# Mutating a minibinder against FliW

The target is the flagellar assembly factor FliW from Desulfobotulus: MQIETAKFGVIEVEEDKILHLPYGLAGFPGEERFVILDKEDTRPFCWLQCVDVPAIALMLMDPCLFKPDYSVDLAPVREEMGWTEEPEDDLLLYVVVRMYSEEGDNPEKEAALRLVANLVSPLLVNAEKRQAVQIVMYDTHYSYEHPVV

The starting minibinder has 85 residues: SKFIEGLSGSRVKKTPEQKAEVRKSSLESLGKIIDKALKLRAEGKTKELDEAFSPDADFGLSADFVLEIFIRLYQNVLKRYLASQ

Backbone model:
Amino acid sequence: MQIETAKFGVIEVEEDKILHLPYGLAGFPGEERFVILDKEDTRPFCWLQCVDVPAIALMLMDPCLFKPDYSVDLAPVREEMGWTEEPEDDLLLYVVVRMYSEEGDNPEKEAALRLVANLVSPLLVNAEKRQAVQIVMYDTHYSYEHPVV
Amino acid sequence: SKFIEGLSGSRVKKTPEQKAEVRKSSLESLGKIIDKALKLRAEGKTKELDEAFSPDADFGLSADFVLEIFIRLYQNVLKRYLASQ
Repeated sequence: MQIETAKFGVIEVEEDKILHLPYGLAGFPGEERFVILDKEDTRPFCWLQCVDVPAIALMLMDPCLFKPDYSVDLAPVREEMGWTEEPEDDLLLYVVVRMYSEEGDNPEKEAALRLVANLVSPLLVNAEKRQAVQIVMYDTHYSYEHPVV
Repeated sequence: SKFIEGLSGSRVKKTPEQKAEVRKSSLESLGKIIDKALKLRAEGKTKELDEAFSPDADFGLSADFVLEIFIRLYQNVLKRYLASQ
């Protein structure tokens, strides 16, 4: 099928690659249909593109590239989503990243470019069921704005 | 445009060898992007540079800023890759 995207124009996606997010995303709870766009020449980034809203796309990374000890307890999400028939190692893990320019409160400091990751609210994907969920890890020491660079 | 679903580098649980492979694949991709961008900039092809590094629409960052982030990411991933060898 064809979908409109703000970043990539009109693209062709296979219907069996469309993920259902029954709880949406933080900030977009009503949007439940997404596709992960992985373009070889833009790795290690990929995008979580909303199927229905061209302007909604989140940049994703694999946390092993910058936080190799990052750990998520999968038991609660597997029970809640009914993902108990799949091996845990068939699940996919992404974190939302964003770029921004940091202006410090010190006027002698040059603006610093940042790439940060939300380690509190990872995206977990069950490719077999074509479902995903963004969870919130309560009582974690992880940061919403963990520096990637 | 072709999009390839990349499943192998995204698994929740990875062996050290799988982590190294994700890092290596990322370095190859980042290296190609950085090399292309540096060549376009050296040739004064600013329009093509902006197209290659179209910034994240949310922030309107320039191609030069995005290129700097990609270079820093490359260096950090390389450090981790070499430390794992």

The site on FliW combines nonpolar side chains, including Phe45, Leu65, Met99 and Leu113, with an exposed strand around Leu93 and an acidic stretch from Glu88 to Asp90. Every structure and effect on binding described here comes from computation, not experiment. Each design is compared with the reference, the best design so far, which is initially the starting sequence.

## Serine 26 to aspartate

What does mutating serine 26 to aspartate do in the binder's second helix?

Result: The design ranks far lower. Both side chains contact target Leu65, but the pose shifts and binder Lys14 loses its salt bridge to target Asp62 and its contact with Cys64. A likely cause is the cost of placing a charge against a nonpolar surface. Serine stays.

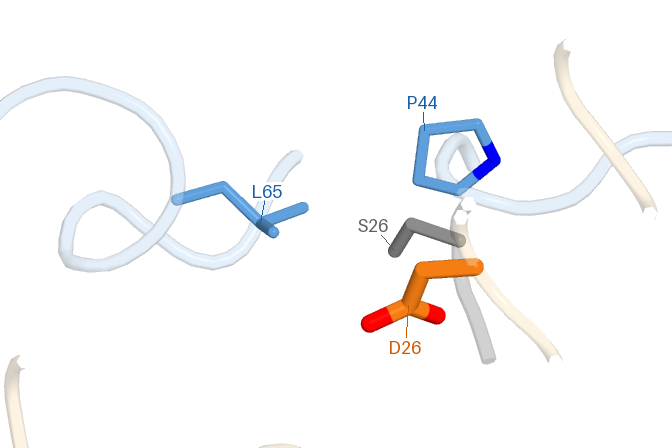
Serine 26 (gray) to aspartate (orange), with target Pro44 and Leu65 in blue. Here and below, any dashes link polar atoms that lie close in one sampled model; the text goes by what most predictions agree on, which may be fewer bonds.

## Leucine 73 to alanine

How does mutating leucine 73 to alanine, in the fourth helix, affect the binder?

Result: It is predicted to impair binding severely. Leucine rests against target Phe45, Met61 and Val149, whereas the alanine design cannot be placed reliably on FliW. Alanine's methyl group probably leaves this hydrophobic patch unfilled, and the mutation is dropped.

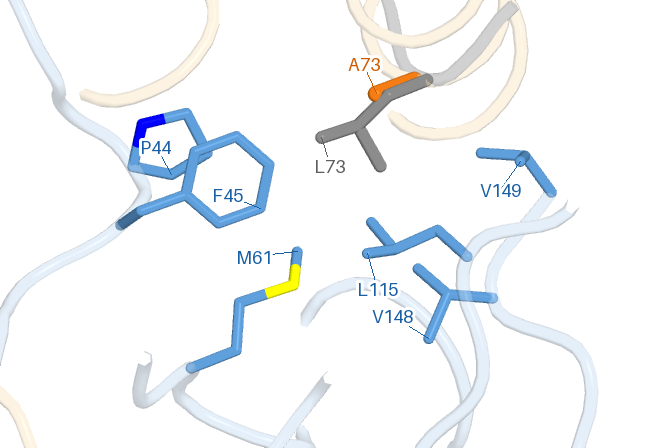
Leucine 73 to alanine, with target Phe45, Met61 and Val149.

## Asparagine 76 to valine

What follows from mutating asparagine 76 to valine, a turn further along?

Result: The design outperforms the reference in silico. Asparagine's hydrogen bond to the backbone of target Val148 gives way to valine packing against Phe66, and binder Leu73 gains contact with target Leu115. Nonpolar packing seems to suit this spot, even though some polar contacts elsewhere disappear. Val76 is carried forward.

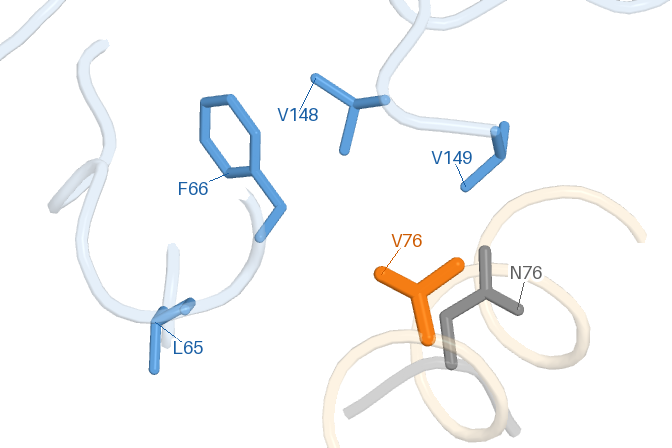
Asparagine 76 to valine, with target Phe66 and Val148.

## Arginine 23 to glutamate

Does reversing a second-helix charge, arginine 23 to glutamate, matter?

Result: The ranking barely moves. Arginine's hydrogen bond to the backbone of target Cys64 goes, while contact with Leu65 persists. That bond appears dispensable, and the reference is unchanged.

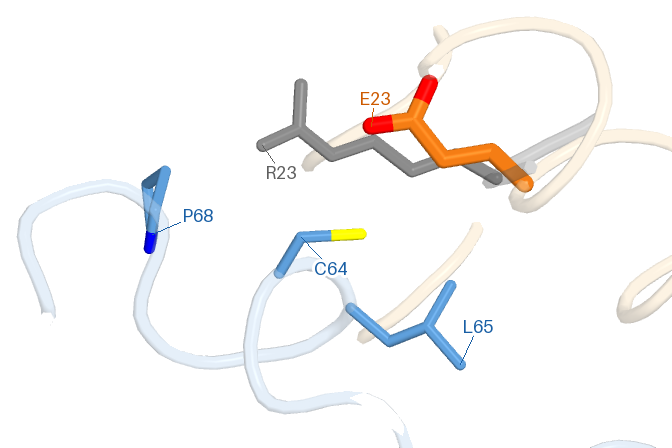
Arginine 23 to glutamate, with target Cys64 and Leu65.

## Lysine 2 to alanine

What about lysine 2 to alanine, at the start of the first helix?

Result: Predicted binding is essentially unchanged. Neither residue touches FliW consistently, which probably explains the indifference. Lysine is retained.

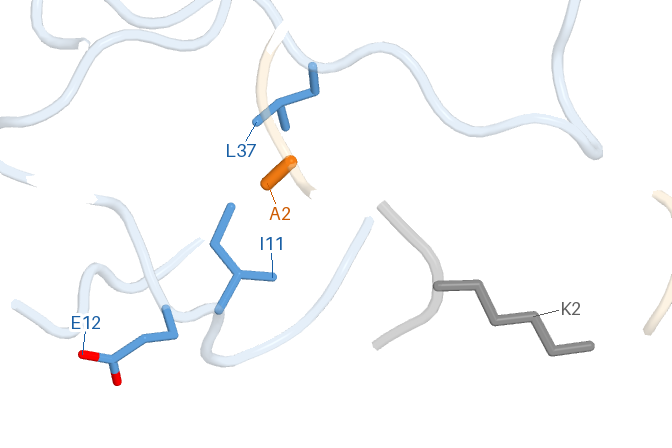
Lysine 2 to alanine, with the old binder overlaid on the new pose, and target Ile11, Glu12 and Leu37.

## Leucine 73 to tyrosine

How does an aromatic mutation in the fourth helix, leucine 73 to tyrosine, fare?

Result: It underperforms in silico by a wide margin. In the reference, leucine lies among target Pro44, Phe45, Met61, Leu115 and Val149; with tyrosine, no dependable pose emerges. Taken with alanine, this suggests a pocket that needs filling but cannot accept a bulky ring with a polar hydroxyl. Leucine stays.

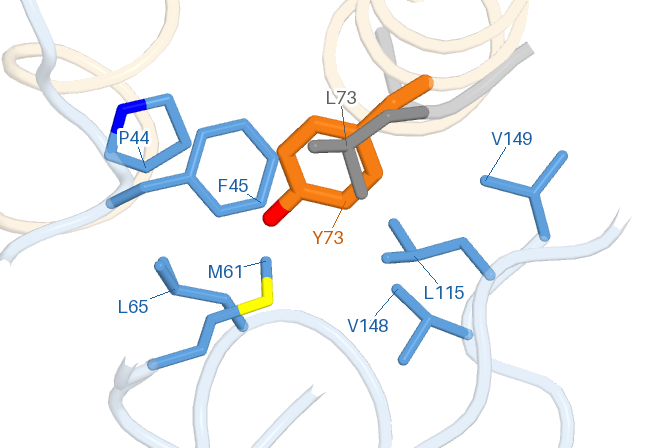
Leucine 73 to tyrosine, with target Phe45, Met61 and Leu115.

## Leucine 7 to tryptophan

What comes of mutating leucine 7 to tryptophan in the first helix?

Result: The design ranks about level and is set aside. Leucine only grazes target Leu92, while tryptophan lies against Leu19, Ile36 and Leu92. The contacts do not explain why this broader packing brings no advantage.

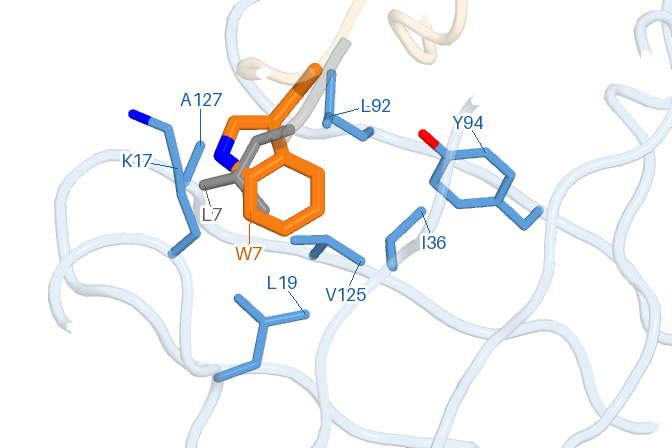
Leucine 7 to tryptophan, with target Leu19, Ile36 and Leu92.

## Serine 10 to threonine

Does serine 10 to threonine, in the loop after the first helix, make a difference?

Result: No appreciable change in binding is predicted. Threonine adds packing and a hydrogen bond with target Tyr94, and both residues form a backbone hydrogen bond with Leu93. That shared main-chain pairing may matter more than the side chain. Serine remains.

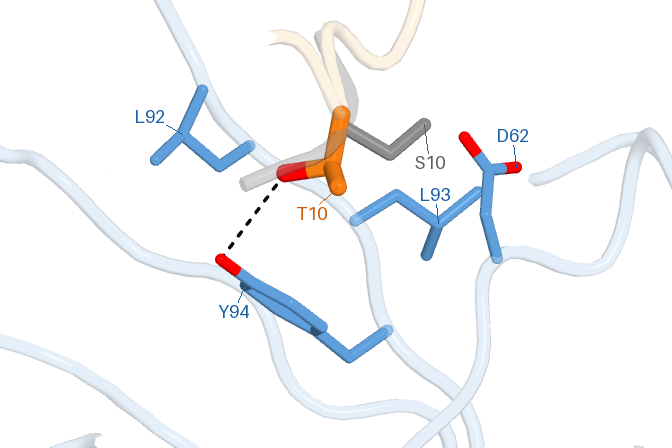
Serine 10 to threonine, with target Leu93 and Tyr94.

## Arginine 80 to methionine

What is the effect of arginine 80 to methionine, late in the fourth helix?

Result: The two designs perform alike in silico, so the reference stands. Methionine keeps arginine's contact with target Pro68 and adds Phe66, while binder Arg11 loses a hydrogen bond to the backbone of target Asp89. A charge seems unnecessary at position 80.

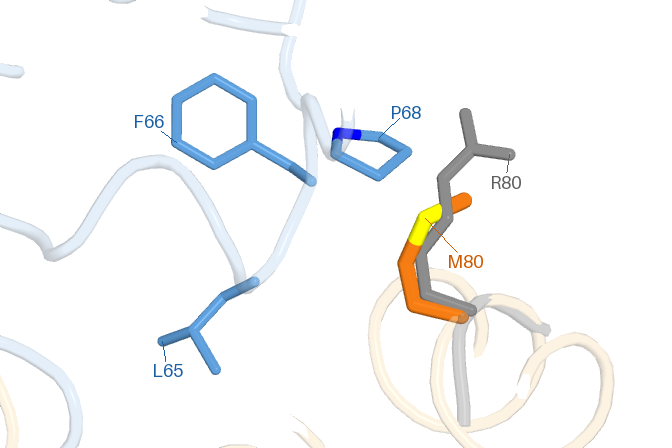
Arginine 80 to methionine, with target Phe66 and Pro68.

## Leucine 7 to valine

How does shortening a first-helix side chain, leucine 7 to valine, turn out?

Result: It ranks much like the reference. Valine packs against target Leu92, which leucine merely brushes. With smaller and larger residues both tolerated, this position appears undemanding, and leucine is kept.

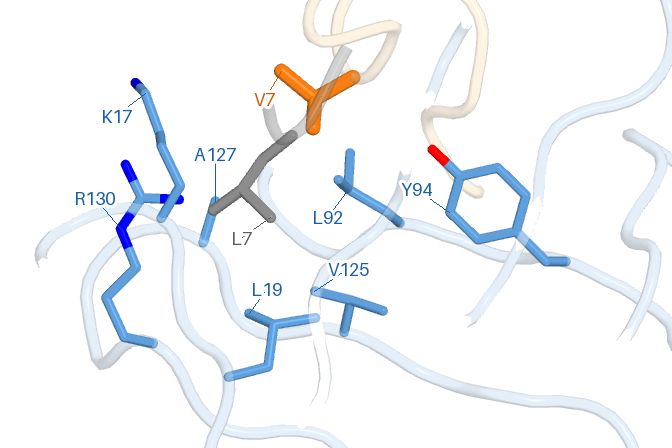
Leucine 7 to valine, with target Leu19 and Leu92.

## Phenylalanine 65 to glutamine

What does phenylalanine 65 to glutamine do early in the fourth helix?

Result: The mutation is predicted to improve binding. Both residues contact target Leu113, so the ring seems unnecessary. Elsewhere, binder Phe3, Pro55 and Phe59 gain contacts with target Ile11, Phe8 and Arg98, respectively. The benefit may come from this resettling, since the local contact does not explain it. Gln65 joins Val76 in the reference.

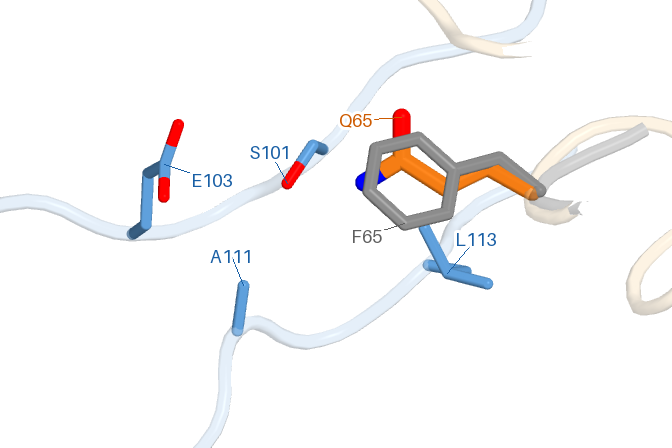
Phenylalanine 65 to glutamine, with target Ser101 and Leu113.

## Isoleucine 4 to phenylalanine

How does the binder respond to isoleucine 4 to phenylalanine in its first helix?

Result: Its rank holds roughly steady. Isoleucine contacts target Val13, Lys17 and Val35, whereas phenylalanine meets Leu92 and Ala127. Binder Phe3 also changes partners, suggesting that this helix has no strongly preferred placement. Isoleucine stays.

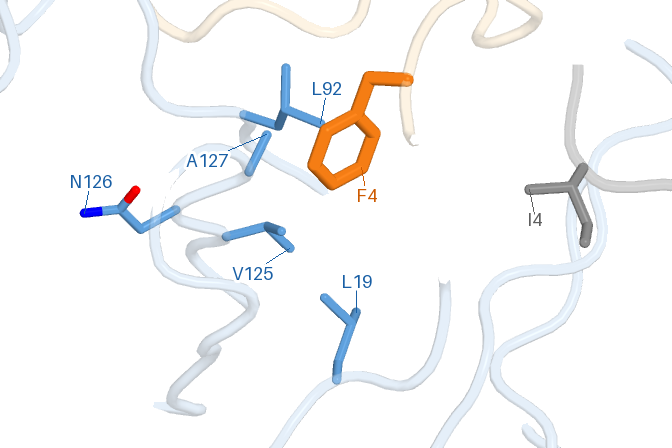
Isoleucine 4 to phenylalanine, with the old binder overlaid on the new pose, and target Leu92 and Ala127.

## Leucine 61 to phenylalanine

What about leucine 61 to phenylalanine, in the loop before the fourth helix?

Result: The design roughly ties with the reference and is not adopted. The ring keeps target Met99 and Tyr100 as neighbors and trades Ser101 for Leu113. Binder Asp58 loses a salt bridge to target Lys7 as binder Asp56 gains one to target Lys39, so the changes may cancel.

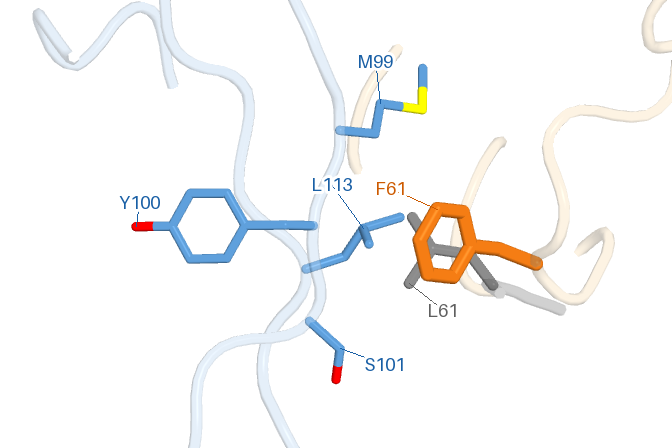
Leucine 61 to phenylalanine, with target Met99, Tyr100 and Leu113.

## Aspartate 56 to phenylalanine

What follows from mutating aspartate 56 to phenylalanine in the third helix?

Result: The design ranks far higher. Aspartate touches only target Met99, while phenylalanine also reaches Thr42, Phe45, Trp47 and Met59. Binder Ile33 gains contact with target Asp41 and Thr42 as well. The ring probably fills a largely hydrophobic hollow that suits a carboxylate poorly. Phe56 is carried forward.

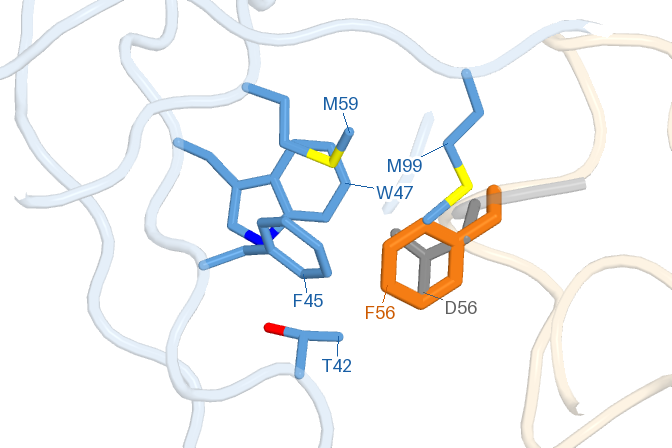
Aspartate 56 to phenylalanine, with target Phe45, Trp47, Met59 and Met99.

## Lysine 19 to serine

Does lysine 19 to serine, in the second helix, alter the prediction?

Result: The mutation is effectively neutral in silico. Lysine only skims target Pro68, and serine makes no lasting contact, so there is apparently little to lose. The reference keeps lysine.

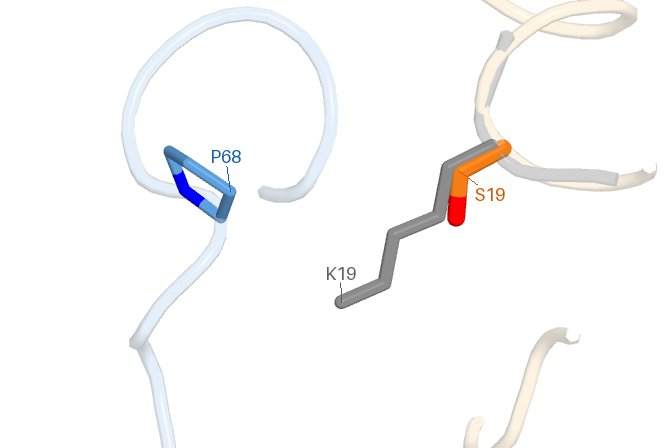
Lysine 19 to serine, with target Pro68.

## Arginine 23 to methionine

How does arginine 23 to methionine fare in the same helix?

Result: Predicted binding stays about the same, and arginine is retained. Like glutamate, methionine keeps contact with target Leu65 but loses the hydrogen bond to the Cys64 backbone. Neither that bond nor a particular charge seems essential.

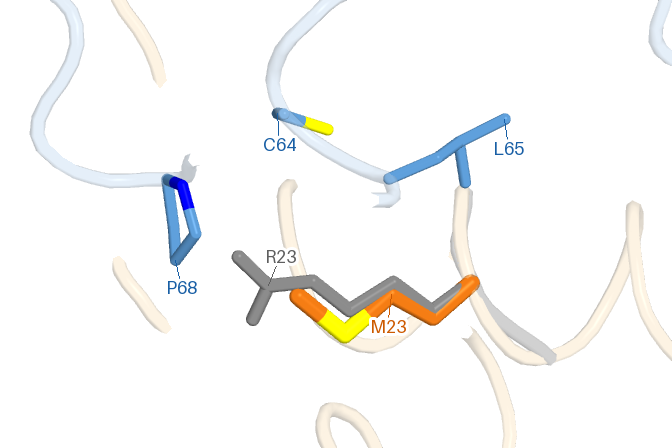
Arginine 23 to methionine, with target Cys64 and Leu65.

## What does FliW want from a binder?

The best design combines aspartate 56 to phenylalanine, phenylalanine 65 to glutamine and asparagine 76 to valine. It ranks far higher than the start, and its interface is predicted with confidence.

Its sequence is: SKFIEGLSGSRVKKTPEQKAEVRKSSLESLGKIIDKALKLRAEGKTKELDEAFSPFADFGLSADQVLEIFIRLYQVVLKRYLASQ

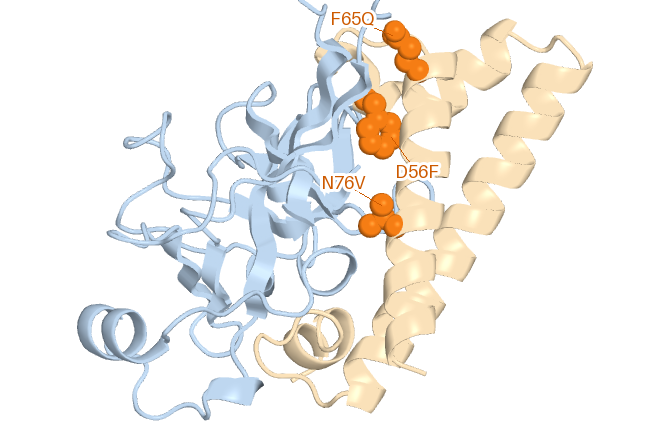
The final complex, with FliW pale blue, the binder pale orange and the mutated side chains as orange spheres.

The predictions favor well-fitted hydrophobic residues around target Phe45: an aromatic ring at binder position 56 and leucine at 73. They also prefer valine to asparagine at 76, against target Phe66, and glutamine to phenylalanine at 65, beside target Leu113.

In the model, binder Ser10 and Val12 pair with the target backbone, while binder Arg11, Lys13 and Lys14 form salt bridges with target Asp90, Glu88 and Asp62, although no mutation directly tests these bonds. Binder positions 2, 4, 7, 10, 19, 23, 61 and 80 tolerate the substitutions tried without benefiting.

The predictions disfavor aspartate against the nonpolar surfaces facing binder positions 26 and 56, and a side chain at 73 as small as alanine or as bulky and polar as tyrosine.